How single swaps play out at a nanobody's interface with an AlpA family regulator

The target is an AlpA family transcriptional regulator from Zoogloea, and the chain used here may be just one domain of it. Proteins of this family are small DNA-binding regulators of transcription.

Target sequence: MERTQPQSLLPIRSVQAQTNLGRTKIYDLIRKGDFPAPIKLGARTARWPAAAIDAWIQKKIDAQAAA

The binder is a nanobody, a single antibody domain that reaches its target mainly through three loops, CDR1, CDR2 and CDR3.

Starting binder sequence: QVQLVESGGGSVQAGGSLRLSCAASGKISSLYFVGWFRQAPGKEREGVAALLVKYDRTYYADSVKGRFTVSLDNAKNTVYLQMNSLKPEDTALYYCAAVRKVNLRPFSPEDYAYWGQGTQVTVSA

Structure prediction before any mutation:
Amino acid sequence: MERTQPQSLLPIRSVQAQTNLGRTKIYDLIRKGDFPAPIKLGARTARWPAAAIDAWIQKKIDAQAAA
Amino acid sequence: QVQLVESGGGSVQAGGSLRLSCAASGKISSLYFVGWFRQAPGKEREGVAALLVKYDRTYYADSVKGRFTVSLDNAKNTVYLQMNSLKPEDTALYYCAAVRKVNLRPFSPEDYAYWGQGTQVTVSA
Repeated sequence: MERTQPQSLLPIRSVQAQTNLGRTKIYDLIRKGDFPAPIKLGARTARWPAAAIDAWIQKKIDAQAAA
Repeated sequence: QVQLVESGGGSVQAGGSLRLSCAASGKISSLYFVGWFRQAPGKEREGVAALLVKYDRTYYADSVKGRFTVSLDNAKNTVYLQMNSLKPEDTALYYCAAVRKVNLRPFSPEDYAYWGQGTQVTVSA
């Protein structure tokens, strides 16, 4: 088994847990172009690719480490 | 809940090497960051290196990039700081620190919940 973690589409609660951000803050950042936009799977169903969330987290930590 | 014990400090001439160890009482896999900080007399505590455990990704202060390396030994539940090409300005009390809470600031001491007592590193010219 070569993969350690499969790619998946994350619900908002998982995104919040992984980023320690509230829903309001997440959508504010999306509006500003500062967070991955979700994939809409229905009228009320938003999901985020796990890889996009991972990349955003690492990018933000990289920026904080450089400051 | 998590106890951290540093070891491996000492005195060395400039250009030398030391390896610091940070042994943890709880599983390191449960931590978000494990970081190394240092404080020289009269200076503020500064971040040196950090391990983002979930992604096995390391971060370094500019002053130590290319000279210091963080690694993890899961079997010994220990994080190491390999310090090469040491300079007198690396002289400081070195601390291991850790946190479970997700955050984006690897070098902010206020975000770390668990701290060791520190180990002294002295680099002479």

Residues in both chains are numbered in order along the sequence shown, not by an antibody numbering scheme. The site on the target has two parts. One runs from Ala17 to Thr19 in a helix and on into the loop residues Asn20 and Leu21. The other is helical and lies between Asp54 and Ala65. The surface is mixed: Ile57, Ile61 and Ala65 are greasy, Trp56 is aromatic, Asp54 and Asp62 carry negative charge, and Gln18, Gln58 and Gln64 are polar.

Every structure and every binding outcome below comes from computation, not from an experiment, and whether any of these designs really binds is unknown. Each mutant is compared with the template, meaning the best design so far, and a swap joins the template only if its predicted binding is better.

Start in CDR2 with Tyr55Ser. In the template, the binder's Tyr55 hydrogen-bonds to the target's Asp54 and lies against Asp54 and Gln58. With a small serine there instead, does the binder hold the target more or less avidly?
Result: Less avidly, by prediction, so the template keeps Tyr55. The model finds no reliable placement for the mutant, so its contacts can't be read. A likely reason is size: serine can still hydrogen-bond, but it lacks the broad ring that covered Asp54 and Gln58.

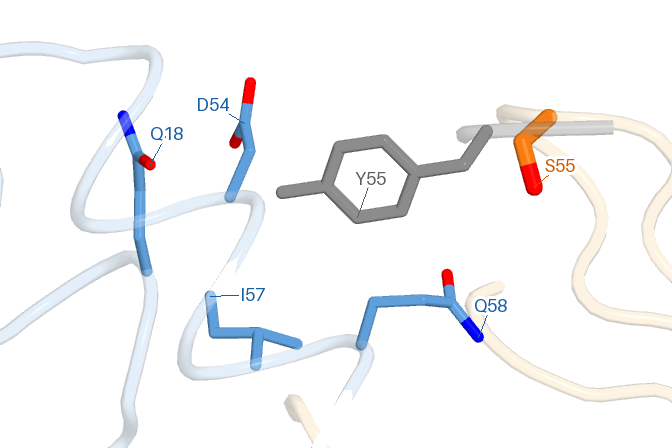
Close-up of Tyr55Ser near target residues Gln18, Asp54, Ile57 and Gln58, with the old side chain gray, the new one orange and the target's residues blue. In every panel, a dashed line is a polar contact in that particular model; some don't hold up in repeat predictions, and the text doesn't count them.

Now CDR3, and the swap Arg105Ile. The binder's Arg105 rests against the target's Gln64. Does the isoleucine variant represent an improvement in binding?
Result: No, a large regression is predicted, and the template stands. Again no trustworthy pose emerges. Isoleucine has neither charge nor hydrogen-bonding groups in its side chain, so it is probably a poor partner for polar Gln64.

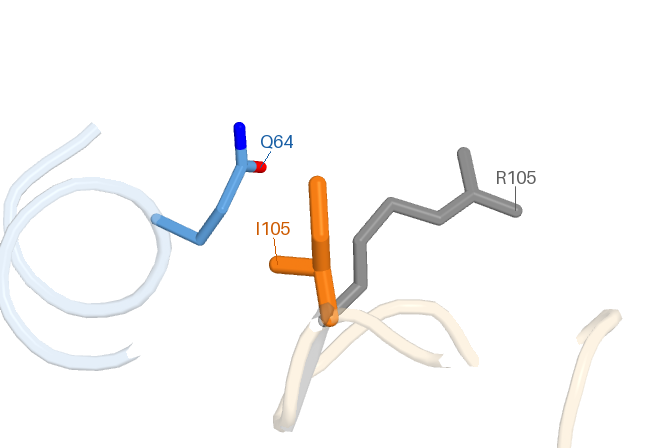
Close-up of Arg105Ile, the variant laid onto the earlier design's pose, with target residue Gln64.

Back in CDR2, Arg57 has several jobs. It hydrogen-bonds to the target's Gln58, lies against that same residue, and forms a salt bridge, a pairing of opposite charges, with Asp62. Does Arg57Ile reduce binding to the target?
Result: Yes, and by a wide margin in the prediction, so Arg57 stays. The mutant has no dependable pose. Isoleucine has no charge to offer Asp62, and losing that pairing is the likeliest cost.

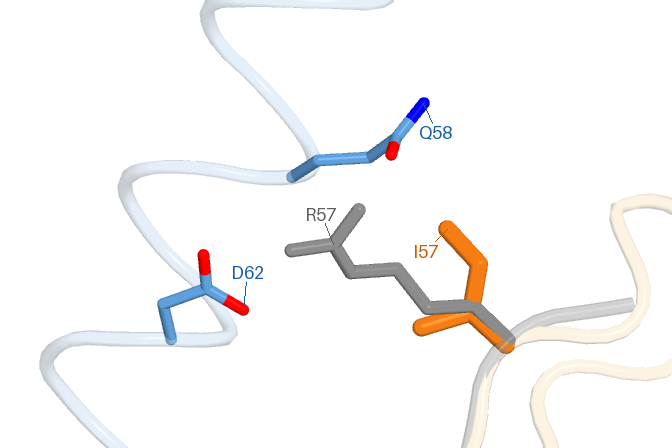
Close-up of Arg57Ile, the variant laid onto the earlier design's pose, with target residues Gln58 and Asp62.

Keep the same position but change the chemistry less. Arg57Lys replaces one positively charged side chain with another, at the spot where arginine touches Gln58 and pairs with Asp62. Does the mutant bind more or less avidly?
Result: More avidly, it is predicted, and Lys57 enters the template. The salt bridge to Asp62 remains, while the listed contacts with Gln58 disappear. Keeping the positive charge plausibly explains why lysine is tolerated where isoleucine is not, but the contacts don't show why it should beat arginine.

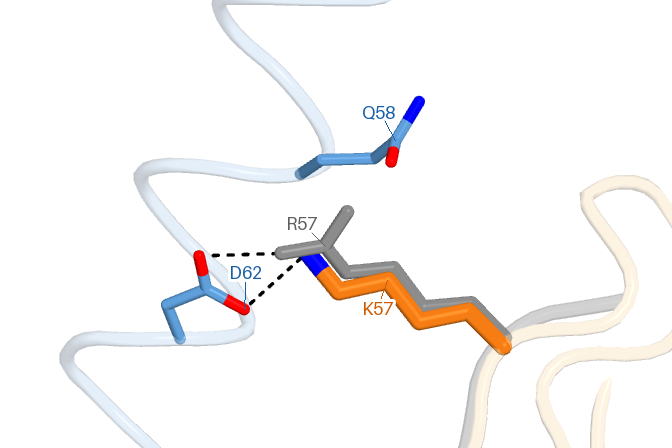
Close-up of Arg57Lys with target residues Gln58 and Asp62.

CDR1 comes next, with Tyr32Trp. The binder's Tyr32 sits at the edge of things, making only marginal contact with the target's Ile57 and Ile61. Is tryptophan here an improvement?
Result: Yes, the model predicts an improvement, and Trp32 joins the template. The new side chain now rests firmly against Ile57, and Lys101 in CDR3 picks up contact with Asn20. Tryptophan's larger aromatic surface probably suits a greasy isoleucine better.

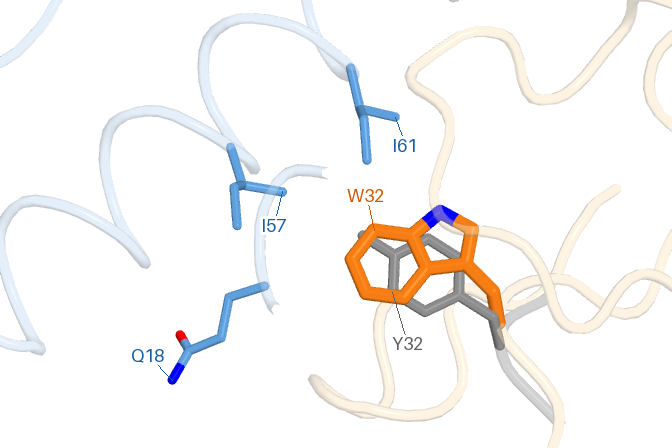
Close-up of Tyr32Trp with target residues Gln18, Ile57 and Ile61.

Pro106, in CDR3, lies against the target's Ile61 and Ala65. The swap is Pro106Asp, which puts a negative charge in that place. Does it reduce binding?
Result: Yes, severely, according to the prediction, and Pro106 is kept. The binder takes up a different pose, and Asp106 has no lasting contact with the target. A charged side chain is likely a bad match for two greasy neighbors.

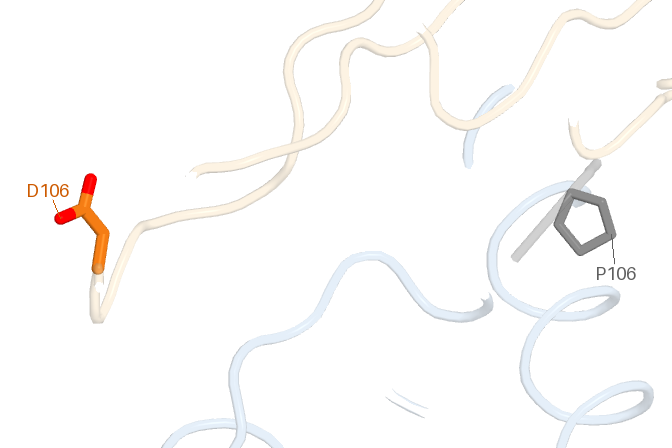
Close-up of Pro106Asp, the old binder laid onto the new pose, with no target residue close enough to be drawn.

What if the replacement at this position is small and uncharged? Pro106Ala gives up proline's bulk against Ile61 and Ala65 without adding a charge. Does the mutant grip the target more or less avidly?
Result: Less avidly, in the model's estimate, so proline stays. Ala106 makes no lasting contact, and the neighboring Phe107 loses its hold on Ala65. Alanine is probably too small to fill the space that proline covers.

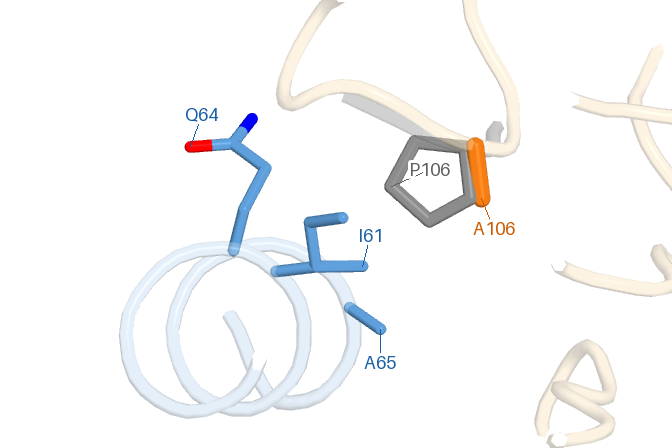
Close-up of Pro106Ala with target residues Ile61, Gln64 and Ala65.

Return to Tyr55, which hydrogen-bonds to the target's Asp54 and covers Asp54 and Gln58. Tyr55His puts in another ring, smaller and more polar. Does this variant improve binding?
Result: No, the prediction is a large regression, and Tyr55 remains. His55 still lies against Asp54 and Gln58, and the binder's Lys54 even gains a salt bridge with Asp54. What is missing is the hydrogen bond from position 55, a plausible part of the cost. The contacts don't explain why histidine fares worse than serine did.

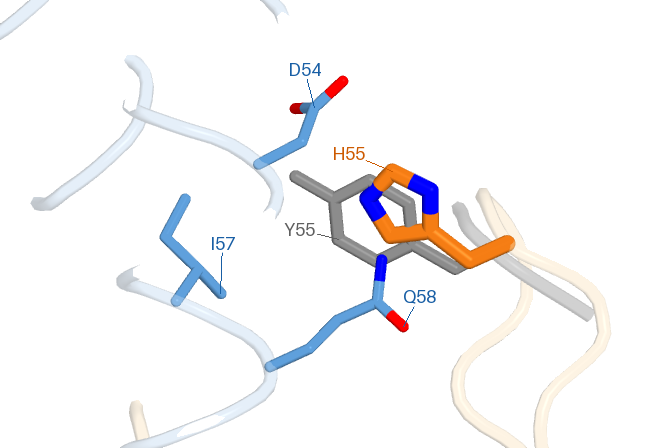
Close-up of Tyr55His with target residues Asp54, Ile57 and Gln58.

Val102 in CDR3 reaches the other part of the site. It touches the target's Gln18, Thr19 and Asn20, and its backbone hydrogen-bonds to Asn20. The swap is Val102Ala, which trims the side chain. Does it reduce binding?
Result: Yes, a loss is predicted, and the template is unchanged. Ala102 has only faint contact with Ala17, Gln18, Thr19 and Asn20, and the backbone hydrogen bond is no longer seen. The shorter side chain likely leaves this patch poorly covered.

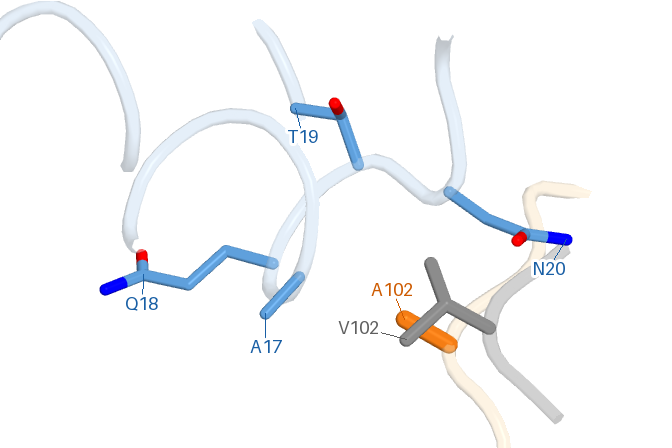
Close-up of Val102Ala with target residues Ala17, Gln18, Thr19 and Asn20.

Some swaps remove almost nothing but one polar group. In Tyr59Phe, the ring stays and the hydroxyl goes. The binder's Tyr59, in CDR2, lies against the target's Ile61, Asp62 and Ala65 and hydrogen-bonds to Asp62. Does the phenylalanine mutant bind more or less avidly?
Result: Less avidly, the model predicts, so Tyr59 stays. Phe59 keeps contact with all three residues and loses only the hydrogen bond. That bond to Asp62 therefore seems to be worth something in its own right.

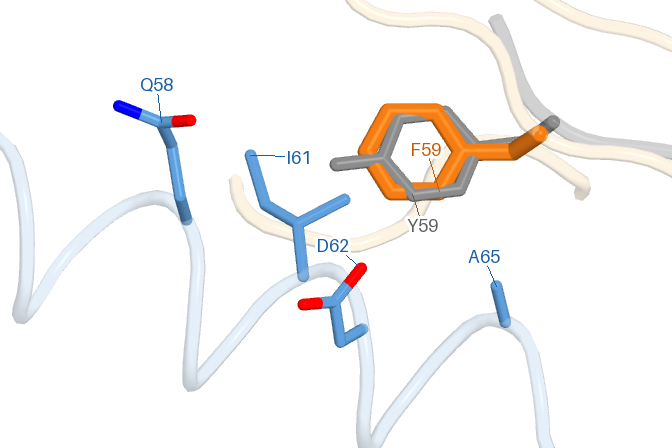
Close-up of Tyr59Phe with target residues Gln58, Ile61, Asp62 and Ala65.

Leu104, in CDR3, sits against the target's Trp56, Lys60 and Ile61. Leu104Met offers a greasy side chain of similar size but more flexibility. Is it an improvement?
Result: Neither better nor worse, as far as the prediction can tell, so the template keeps leucine. Met104 holds the old contacts and adds Ile57, while Trp32 gains contact with Ile61. Exchanging one greasy side chain for another probably changes too little to matter.

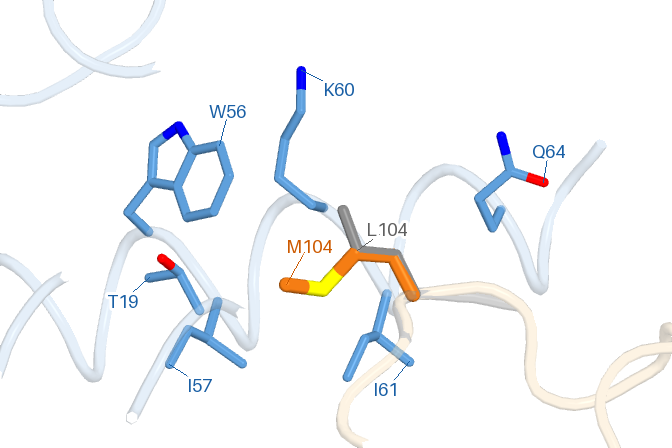
Close-up of Leu104Met with target residues Thr19, Trp56, Ile57, Lys60, Ile61 and Gln64.

The same exchange can be asked of CDR2, where the binder's Leu52 rests against the target's Ile61. Does Leu52Met reduce binding?
Result: Yes, by a large amount in the prediction, and Leu52 stays. Yet Met52 still touches Ile61, so the listed contacts don't account for the drop. Perhaps the position is sensitive to side-chain shape, though that is only a guess.

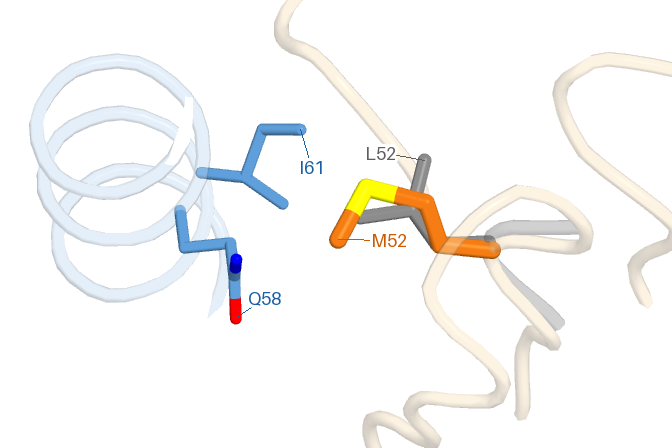
Close-up of Leu52Met with target residues Gln58 and Ile61.

Asn103, in CDR3, makes only slight contact with the target's Ile61. Asn103Glu adds a negative charge at this margin. Does the binder hold on more or less avidly?
Result: Apparently neither; predicted binding is about the same, and the template is left alone. Glu103 grazes Ile61 just as asparagine did. A side chain with so little contact probably has little influence.

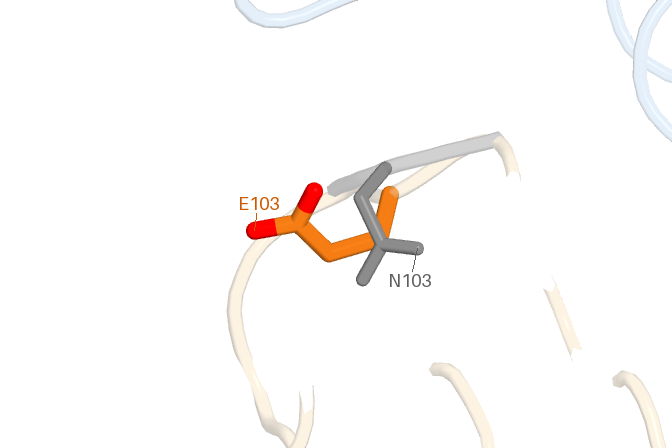
Close-up of Asn103Glu, with no target residue close enough to be drawn.

Val102 lost ground when it was trimmed, so consider a larger greasy side chain. Val102Leu changes the residue that touches Gln18, Thr19 and Asn20 and hydrogen-bonds to Asn20 through its backbone. Does this variant improve binding?
Result: No, the model predicts a regression, and valine stays. Leu102 touches only Thr19, the backbone hydrogen bond is gone, and Lys101 no longer meets Asn20. The extra bulk likely fits this patch less well than valine does.

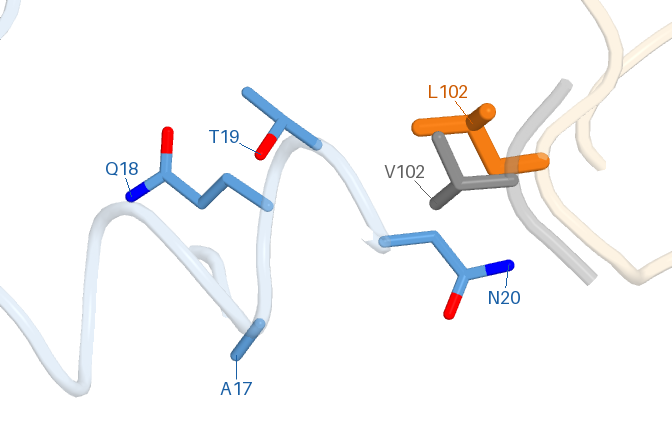
Close-up of Val102Leu with target residues Ala17, Gln18, Thr19 and Asn20.

At position 52, where leucine meets the target's Ile61, Leu52Tyr brings in a large ring with a polar end. Does it reduce binding?
Result: Yes, very much so in the prediction, and the template holds on to Leu52. No reliable pose is found, so there are no contacts to interpret. Tyrosine is much bulkier than leucine, and the space here may not accommodate it.

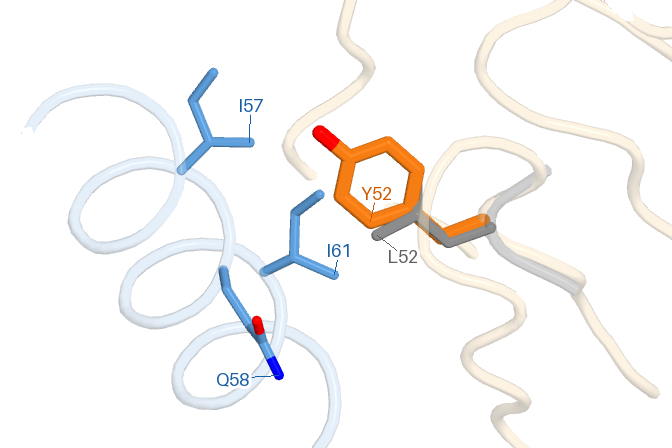
Close-up of Leu52Tyr with target residues Ile57, Gln58 and Ile61.

Asn103 can also be made smaller. Asn103Thr alters the same marginal neighbor of the target's Ile61, this time without adding charge. Is the mutant bound more or less avidly?
Result: Neither, it seems; the predicted binding is about level with the template, which doesn't change. Thr103 has the same slight contact with Ile61. As with glutamate, a residue at the margin probably has little to gain or lose.

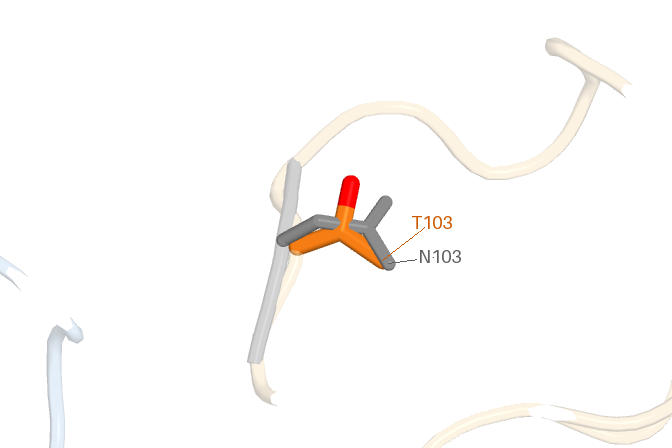
Close-up of Asn103Thr, with no target residue close enough to be drawn.

Val102Phe puts an aromatic ring where valine touches Gln18, Thr19 and Asn20 and makes its backbone hydrogen bond to Asn20. Is this an improvement?
Result: No, binding is predicted to be worse, and Val102 is retained. Phe102 keeps all three neighbors and adds Ile57, and Lys57 gains contact with Gln58. Against that, the backbone hydrogen bond is lost, as is Lys101's contact with Asn20. More contact evidently doesn't guarantee better predicted binding, and the ring may simply be too large here.

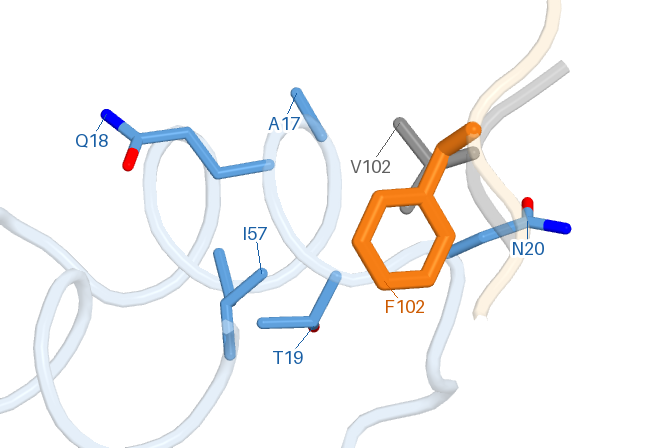
Close-up of Val102Phe with target residues Ala17, Gln18, Thr19, Asn20 and Ile57.

Threonine is close to valine in size but carries a hydroxyl. Val102Thr brings that polar group to the position facing Gln18, Thr19 and Asn20. Does it reduce binding?
Result: Yes, the prediction is a loss, and the template stays put. Thr102's side chain hydrogen-bonds to the backbone of Gln18 and touches that residue, but contact with Thr19 and Asn20 is gone, along with the backbone hydrogen bond and Lys101's contact with Asn20. One new polar contact probably doesn't repay those losses.

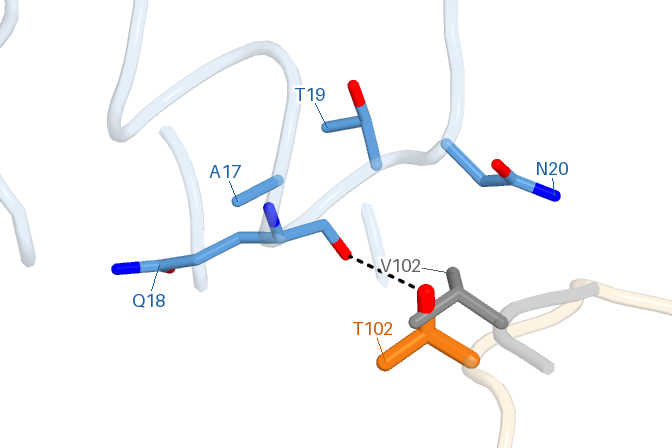
Close-up of Val102Thr with target residues Ala17, Gln18, Thr19 and Asn20.

Consider position 104 once more, where leucine lies against Trp56, Lys60 and Ile61. Leu104Tyr supplies an aromatic ring with a hydroxyl. Does the mutant bind the target more or less avidly?
Result: More avidly, the model predicts, and Tyr104 enters the template. Its side chain hydrogen-bonds to the backbone of Thr19 and touches Trp56, Ile57, Lys60 and Ile61. Trp32 gains Ile61, while Lys101 loses Asn20. Methionine made the same greasy contacts without a predicted gain, so the hydrogen bond, perhaps with the aromatic ring, is the likelier source of the benefit.

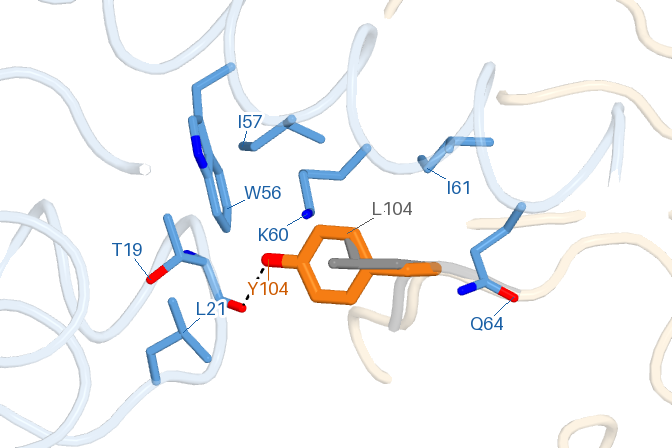
Close-up of Leu104Tyr with target residues Thr19, Leu21, Trp56, Ile57, Lys60, Ile61 and Gln64.

The best design overall is this template, which carries Tyr32Trp/Arg57Lys/Leu104Tyr. Its binding is predicted to be far stronger than that of the starting design, and its modelled interface is confident.

Final binder sequence: QVQLVESGGGSVQAGGSLRLSCAASGKISSLWFVGWFRQAPGKEREGVAALLVKYDKTYYADSVKGRFTVSLDNAKNTVYLQMNSLKPEDTALYYCAAVRKVNYRPFSPEDYAYWGQGTQVTVSA

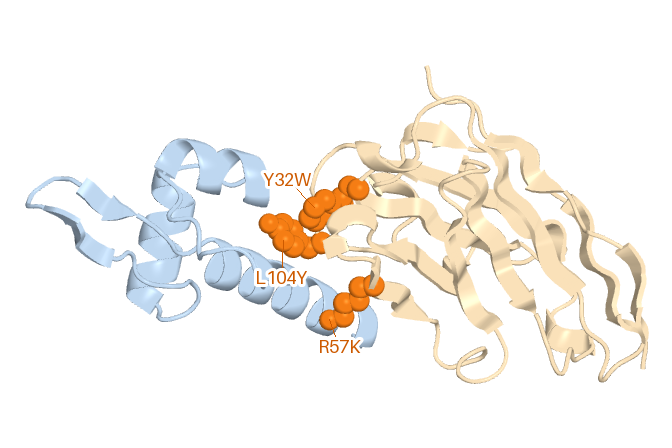
The whole final complex, target pale blue and binder pale orange, with the side chains that differ from the start shown as orange spheres.

What does this target want from a binder? Around Ile57 and Ile61, the predictions favor greasy and aromatic side chains: Trp32 in CDR1, Leu52 in CDR2 and Tyr104 in CDR3. They aren't interchangeable, since position 52 accepts neither methionine nor tyrosine, while position 104 tolerates methionine and gains from tyrosine. Pro106 belongs against Ile61 and Ala65, where a negative charge is predicted to be far more harmful than a mere loss of bulk.

Near the acidic residues, the predictions favor a positive charge at position 57 to pair with Asp62, with lysine ahead of arginine for reasons the contacts leave open. They also favor tyrosines at 55 and 59, which combine ring contact with hydrogen bonds to Asp54 and Asp62. Arg105 is best left beside Gln64, at least in preference to isoleucine, the only alternative tried.

By Gln18, Thr19 and Asn20, valine at 102 is favored over smaller, larger and more polar replacements, and all four of those lack its backbone hydrogen bond to Asn20. Position 103 appears free to vary, at least to glutamate or threonine. Phe33 and Phe107 also touch the greasy surface, but neither was swapped, so their importance remains untested.

The things to avoid, then, are removing the positive charge at 57, placing a negative one at 106, and assuming that a longer list of contacts means better predicted binding.